The target was subunit B of the aspartyl/glutamyl-tRNA(Asn/Gln) amidotransferase from Mycoplasmopsis, or possibly one domain of it: MLDDIHLANYFDSISYPDKDKLSKIFFAEVVSLANSKEMKAYHLNIDPENITKAINLLDEEVISGKSLKKLIPLLVNFKGDIKKLAKQNSLEQISDPNLISNIIKEIIKTNSELVKEYPTRQEKVLKFVLGKLMKDTGGQVNPTVANEIAIKSLDEVFK

The starting design was a minibinder of 69 residues: SRELTDEEFYRMFREFLRLLDNFPEPGMEELIEELLEEMRRRASPRHRSIVEEMREFFERLREEERRRQ

The two are predicted to dock like this:
């Protein structure tokens, strides 16, 4: 008649101050991963402190919520630097307008033959630049911000 | 009925995890369904999305268990 409380004990081993956020992430990402592998969450070999570190990356806006879903499976049997793991897997969020602008300027420079059509084919060139930006960044950039910066950059080239 | 406090909600959340650990042992499905309905009925607006995700997960888990049978 002993109840098995291993899952609850595993949850309790994760140190994070916002219990609402922790419970949402634990269930949505960790328990669901274990279920997809037909395993218990506490058998995945994900260190509780690495779950905390992954959530801290989300809080610091180093990664998006979408990327957290991709990062959690990579923590299975993982030892090492979680920021480096996120970077190596292209999970880092691109939020800096200056960084976005610099990427767009490089796309314009390296694709100048297509881009020079901009004065007569604005939508075609804009779609190409944004498509290349999203491909190069793994979709990690806000499309509205990227669109605004791309227009400004193309307009600047073709005054 | 009264809205759950945060403490009551997390007690029920931990109980849900405990019951999941024992699923599909006899009786667990019914206990889980009763718990999820209580949480759905009494959860604060802040916790409603968590309860909905728990309910959706359990429906998938039941479906997988039926296919094994």
């Amino acid at each position: 008649m002993l109840d098995d409380i291993h899952l609850a004990n595993y949850f309790d081993s994760i140190s994070y101050p916002d219990k609402d956020k922790l419970s949402k992430i634990f269930f949505a990402e960790v328990v669901s991963l274990a279920n997809s592998k037909e395993m218990k969450a506490y058998h995945l070999n994900i260190d509780p402190e690495n779950i905390t570190k992954a959530i801290n990356l989300l809080d610091e806006e180093v990664i998006s919520g979408k990327s957290l879903k991709k990062l959690i499976p990579l923590l299975v049997n993982f030892k090492g630097d979680i920021k480096k793991l996120a970077k190596q897997n292209s999970l880092e969020q691109i939020s800096d307008p200056n960084l976005i602008s610099n990427i767009i300027k490089e796309i314009i420079k390296t694709n100048s033959e297509l881009v020079k059509e901009y004065p007569t084919r604005q939508e075609k060139v804009l779609k190409f630049v944004l498509g290349k930006l999203m491909k190069d960044t793994g979709g990690q950039v806000n499309p509205t911000v990227a669109n605004e910066i791309a227009i400004k950059s193309l307009d600047e080239v073709f005054k | 009925s009264r809205e759950l406090t945060d403490e009551e909600f997390y007690r029920m959340f931990r109980e849900f995890l405990r019951l999941l650990d024992n699923f599909p042992e006899p009786g667990m499905e019914e206990l889980i369904e009763e718990l999820l309905e209580e949480m759905r009925r009494r959860a604060s607006p802040r916790h409603r999305s968590i309860v909905e995700e728990m309910r959706e997960f359990f429906e998938r888990l039941r479906e997988e268990e039926r296919r094994r049978q």

The site was a mostly helical surface of the target, with a hydrophobic patch made of Leu7, Ala8, Phe11, Phe26, Phe27 and Val31. Around it lay polar and charged residues, including Asp4, Asp12, Lys19, Asp20, Lys24, Ser32, Asn35 and Lys40. The binder met this surface with its first and third helices. All the structures and binding changes that follow came from a computer model judging predicted interfaces, and none was measured.

The first trial, F57W, ranked far worse than the starting design. Phe57, on the binder's third helix, had rested against the target's Phe27, Val31 and Asn35. With tryptophan there, the model could no longer place the binder with confidence. The larger double ring probably needed more room than this spot offered.

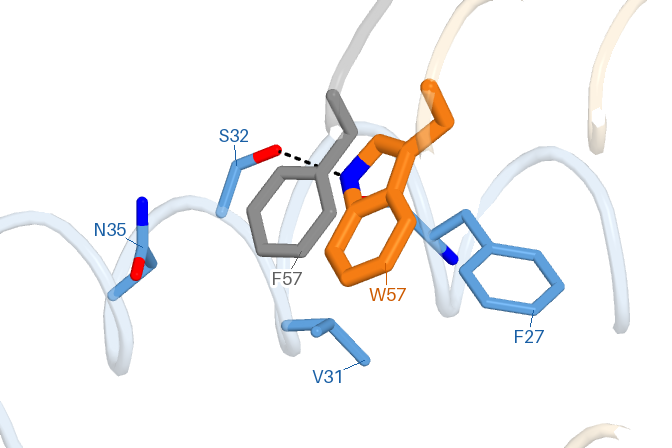
F57W beside the target's Phe27, Val31, Ser32 and Asn35, with the old side chain in gray, the new one in orange and target residues in blue. Each close-up shows one of several predicted models, with close polar atoms joined by dashes; a bond that most other predictions lack is treated as absent in the text.

R60Q, further along the same helix, left predicted binding about unchanged. The binder's Arg60 had only grazed the target's Ser32, and glutamine made no lasting contact. Little was lost or gained, and the starting design remained the running best.

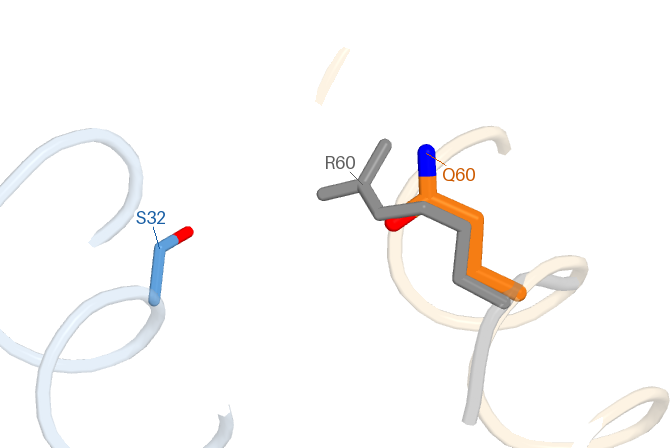
R60Q near the target's Ser32.

Y10L was predicted to diminish binding sharply. Tyr10, on the binder's first helix, had packed against the target's Lys19 and Asp20 and formed hydrogen bonds with their backbone and the Asp20 side chain. Leucine is shorter and has no polar group to offer those partners, which may be why no reliable complex emerged.

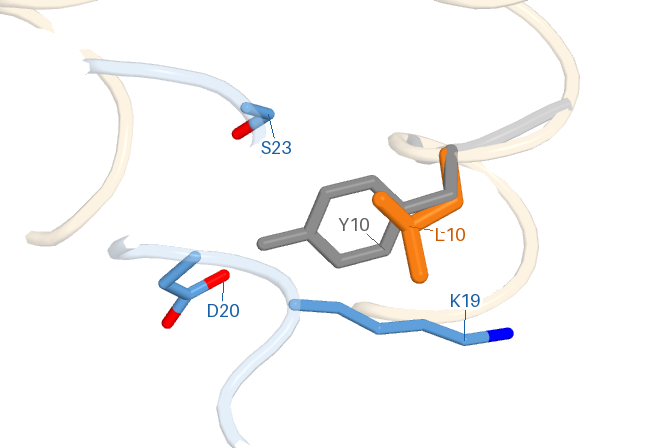
Y10L laid onto the earlier design's pose, with the target's Lys19, Asp20 and Ser23.

The paired swap D21R+R46K also ranked far worse, leaving the binder's position uncertain. On the first helix, Asp21 had accepted hydrogen bonds from the backbone of the target's His6 and Leu7, bonded to Tyr42 and formed a salt bridge with Lys40. On the third, Arg46 had formed a salt bridge with the target's Asp20. Arginine at 21 would remove a like-charge pairing with the target's Asp4, but it cannot stand in for a carboxylate as an acceptor. This trial alone could not divide the blame.

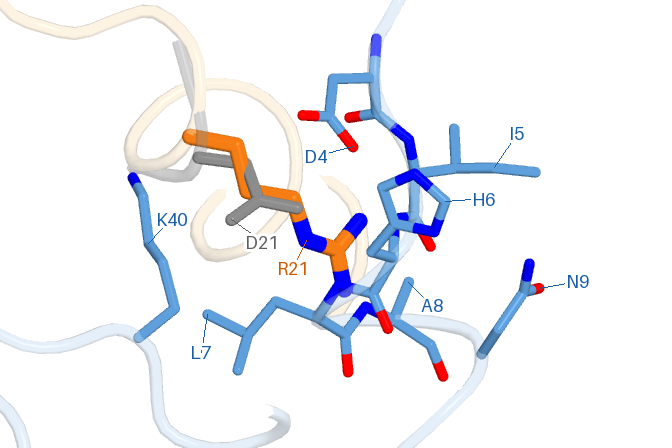
D21R laid onto the earlier design's pose, with the target's Asp4, Ile5, His6, Leu7, Ala8, Asn9 and Lys40.

R46K by itself ranked about level with the running best. Lysine kept the salt bridge to the target's Asp20, so either positive side chain seemed to serve. That pointed to D21R as the likely cause of the previous loss, and suggested that Asp21's bonds outweighed its awkward neighbor. The swap was not carried forward.

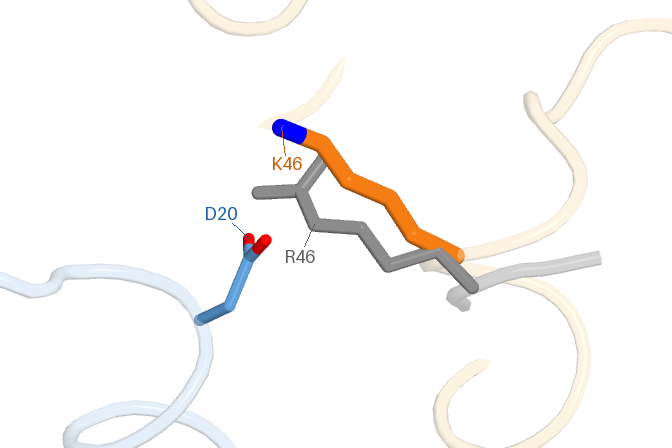
R46K with the target's Asp20.

With M54P, predicted binding diminished greatly. The binder's Met54 had leaned on the target's Phe27 from within the third helix, and the proline variant had no dependable placement. Proline lacks both methionine's reach and the backbone NH that a helix needs, so it probably disturbed the helix as well as the contact.

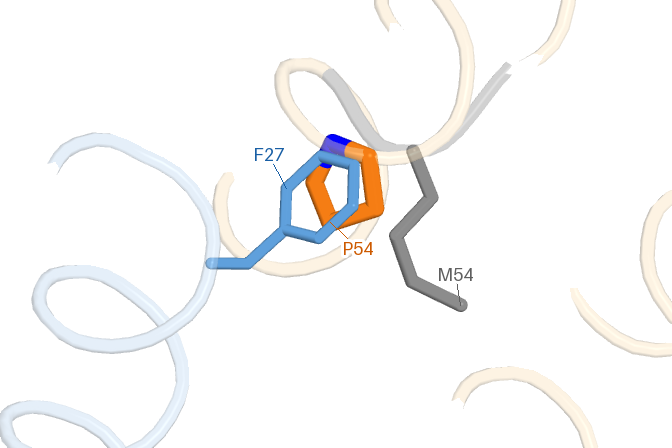
M54P laid onto the earlier design's pose, with the target's Phe27.

L17I+L61R ranked far below the running best, again without a trustworthy model of the complex. Leu17, on the first helix, had nestled among the target's Leu7, Ala8, Phe11 and Phe26, while Leu61, on the third, had just brushed Asn35. Isoleucine branches close to the backbone and may have fitted that patch poorly, and arginine put a charge where a hydrophobic side chain had been. Neither was tested alone, so either could have been responsible.

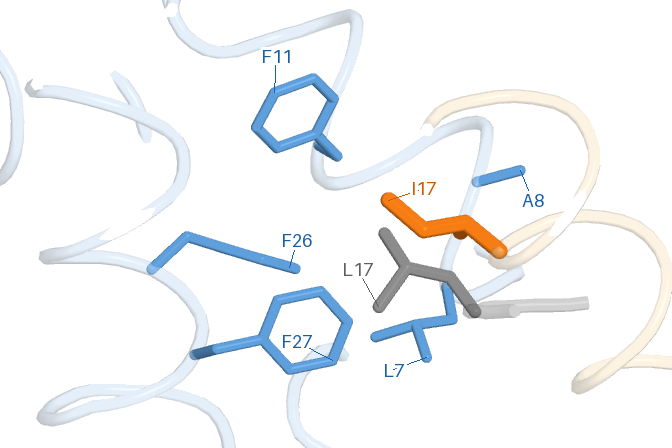
L17I among the target's Leu7, Ala8, Phe11, Phe26 and Phe27.

H47Y was predicted to diminish binding. His47, on the binder's third helix, had made a hydrogen bond to the target's Asp20, and with tyrosine the model was unsure how the two proteins met. Tyrosine can donate a hydrogen bond too, but its longer ring may have been hard to accommodate here.

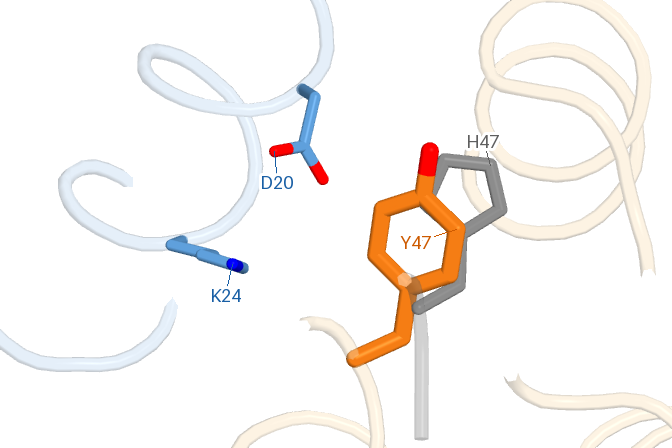
H47Y near the target's Asp20 and Lys24.

The next trial, L17M+H47Q, ranked better and became the running best. Met17 kept leucine's contacts with the target's Leu7, Ala8, Phe11 and Phe26, and also reached Phe27, as a long, flexible side chain can. Gln47 gave up the bond to Asp20 and found no regular partner, so that bond was evidently dispensable in this combination.

Elsewhere, the binder's Tyr10 gained a hydrogen bond to the target's Ser23, Arg14 settled against Ala8 and Ile50 against Ser23, while Asp21 stopped packing on Leu7 and Tyr42. Fuller coverage of the hydrophobic patch was a plausible explanation, but the credit belonged to the pair, and both swaps were carried forward.

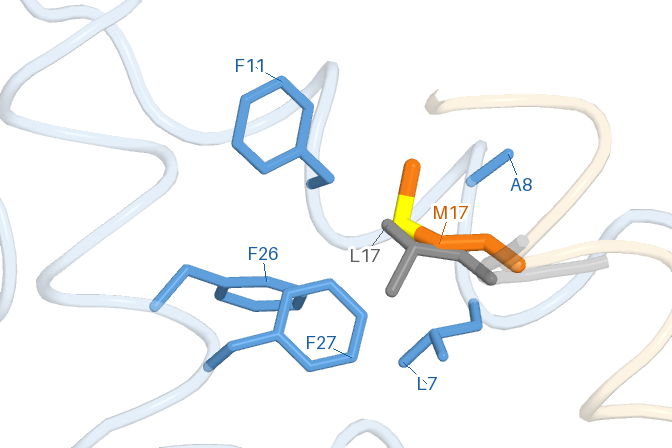
L17M among the target's Leu7, Ala8, Phe11, Phe26 and Phe27.

Made on this new background, E15R ranked worse. Neither glutamate nor arginine at this first-helix position stayed in touch with the target, so the contacts did not explain the result. Reversing the charge may have upset interactions within the binder itself.

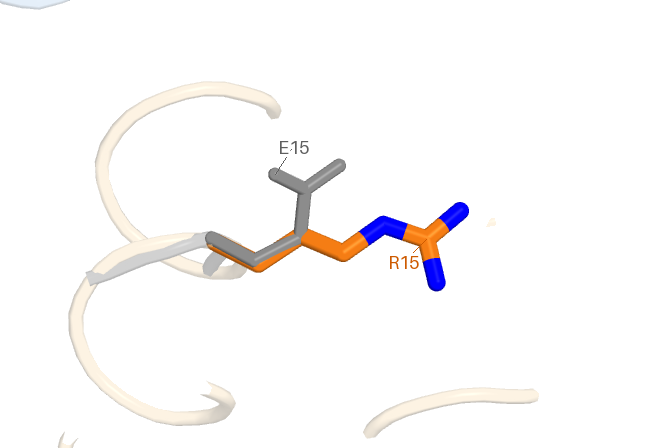
E15R, with no target residue close enough to be drawn.

Y10N was predicted to diminish binding severely, and gave no convincing arrangement of the two chains. In the running best, the binder's Tyr10 packed on the target's Lys19 and bonded to Asp20, Ser23 and the backbone of Lys19 and Asp20. Asparagine is polar, but was probably too short to reach those partners.

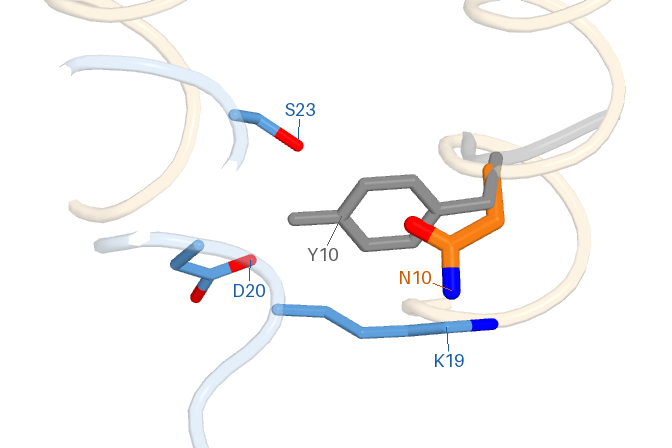
Y10N laid onto the earlier design's pose, with the target's Lys19, Asp20 and Ser23.

Y10Q ranked worse as well, though less drastically. One carbon longer than asparagine, glutamine still packed on the target's Lys19 and bonded to its backbone, to Asp20 and to Ser23. It missed the Asp20 backbone, however. The binder also lost Arg14's packing on Ala8, and the hydrogen bonds from Asp21 to Tyr42 and from Arg60 to Ser32. Keeping most of tyrosine's polar contacts was apparently not enough without its rigid ring.

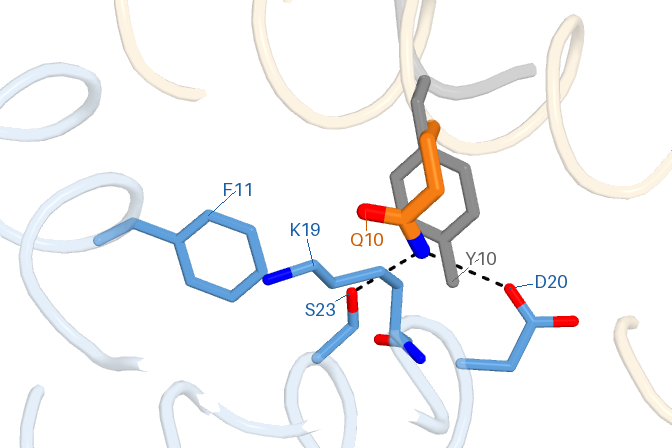
Y10Q with the target's Phe11, Lys19, Asp20 and Ser23.

For E53R, the model predicted greatly diminished binding and could not settle on a complex. Glu53, on the binder's third helix, had lain against the target's Lys24 and Ala28. Although it made no salt bridge, the swap put a longer, positive side chain next to a lysine, and repulsion or crowding could account for the loss.

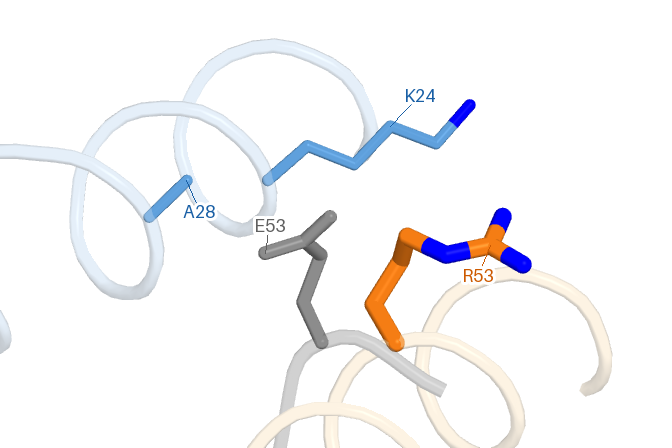
E53R beside the target's Lys24 and Ala28.

Y10M ranked worse than the running best. Methionine packed on the target's Phe11 and Lys19 but made none of tyrosine's hydrogen bonds. Once more, the binder's Arg14 left Ala8 and its Asp21 lost the bond to Tyr42. At position 10, then, the longer glutamine and methionine had cost less than the shorter leucine and asparagine. Reach seemed to matter first, and tyrosine combined it with a ring and a hydroxyl.

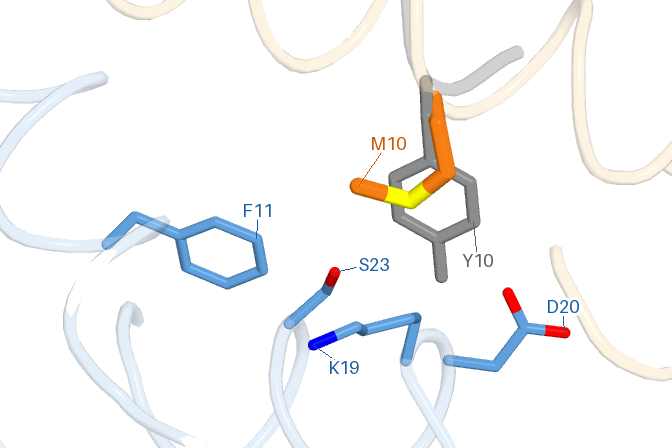
Y10M with the target's Phe11, Lys19, Asp20 and Ser23.

F57T was predicted to boost binding, and joined Met17 and Gln47 in the running best. The binder's Phe57 had been touching the target's Phe27, Val31, Ser32 and Asn35, whereas threonine touched only Phe27. Meanwhile the binder's Leu61 came to pack on Asn35 and Asp21 returned to Leu7, although Arg14's contact with Ala8 and Glu64's hydrogen bond to Asn35 disappeared. Taken with the tryptophan result, this suggested that a small side chain let the third helix sit more comfortably, even while making less contact of its own.

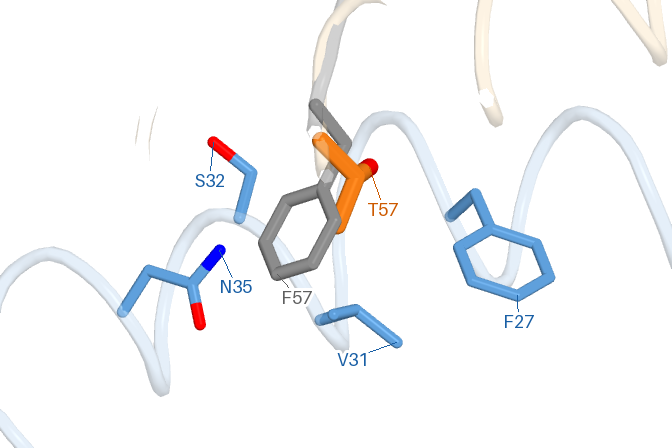
F57T beside the target's Phe27, Val31, Ser32 and Asn35.

R60Q, tried on this design, ranked better and was kept. Where the binder's Arg60 had only skimmed the target's Ser32, glutamine formed hydrogen bonds to both its side chain and its backbone, and packed against Ser32 and Asn35. The binder also gained packing of Tyr10 on Ser23, Asp21 on Asp4 and Glu53 on Lys24. The same swap had made no real difference in the starting design. Thr57, one helical turn away, may have opened the way for glutamine, though the swaps at 17 and 47 had also arrived in between.

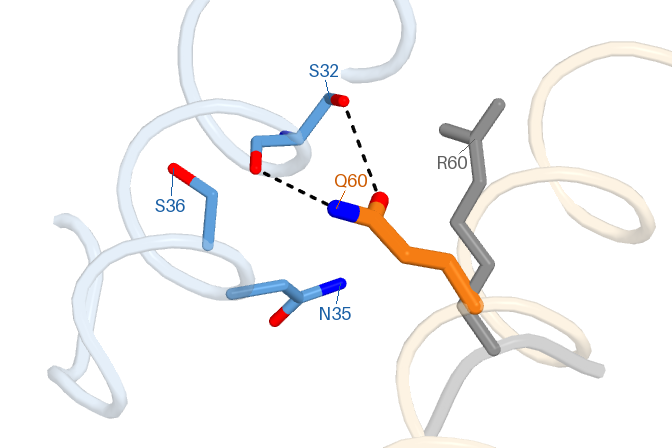
R60Q with the target's Ser32, Asn35 and Ser36.

The best design overall thus carried L17M+H47Q+F57T+R60Q. It ranked far better than the start, with a confidently predicted interface, and its sequence was: SRELTDEEFYRMFREFMRLLDNFPEPGMEELIEELLEEMRRRASPRQRSIVEEMRETFEQLREEERRRQ

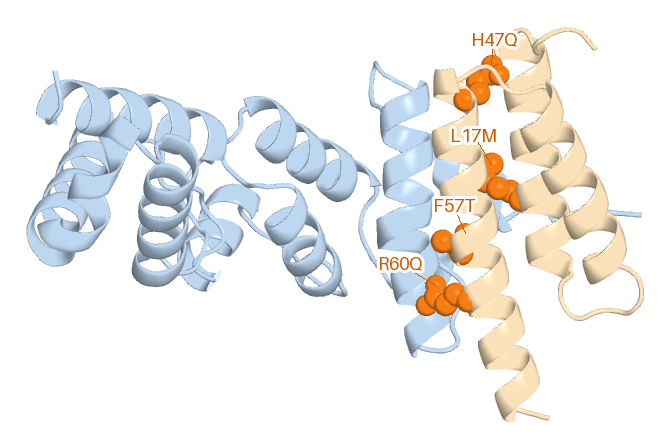
The whole final complex, with the target in pale blue, the binder in pale orange and the side chains that differ from the start as orange spheres.

For this target, the predictions favored a hydrophobic center ringed by well-placed polar groups. The binder's Phe13, Phe16, Met17, Leu20 and Met54 together covered the patch around the target's Leu7, Phe11 and Phe27, with methionine at 17 supported only in company with Gln47. At the rim, the model preferred tyrosine at 10, long enough to pack and bond around the target's Lys19, Asp20 and Ser23, and aspartate at 21, accepting hydrogen bonds from the backbone of His6 and Leu7. Either arginine or lysine at 46 paired with the target's Asp20. Along the third helix, the preferences were glutamate at 53 beside the target's Lys24, a small residue at 57 and, in that setting, glutamine at 60 to engage Ser32 and Asn35.

The predictions argued against shortening position 10, placing bulky rings at 47 or 57, and putting proline at 54. They also disfavored arginine at 15, 53 and probably 21, and the combination of Ile17 with Arg61. Overall they favored side chains that fitted their surroundings over those that simply touched more of the target, and the value of a swap could depend on what else had changed.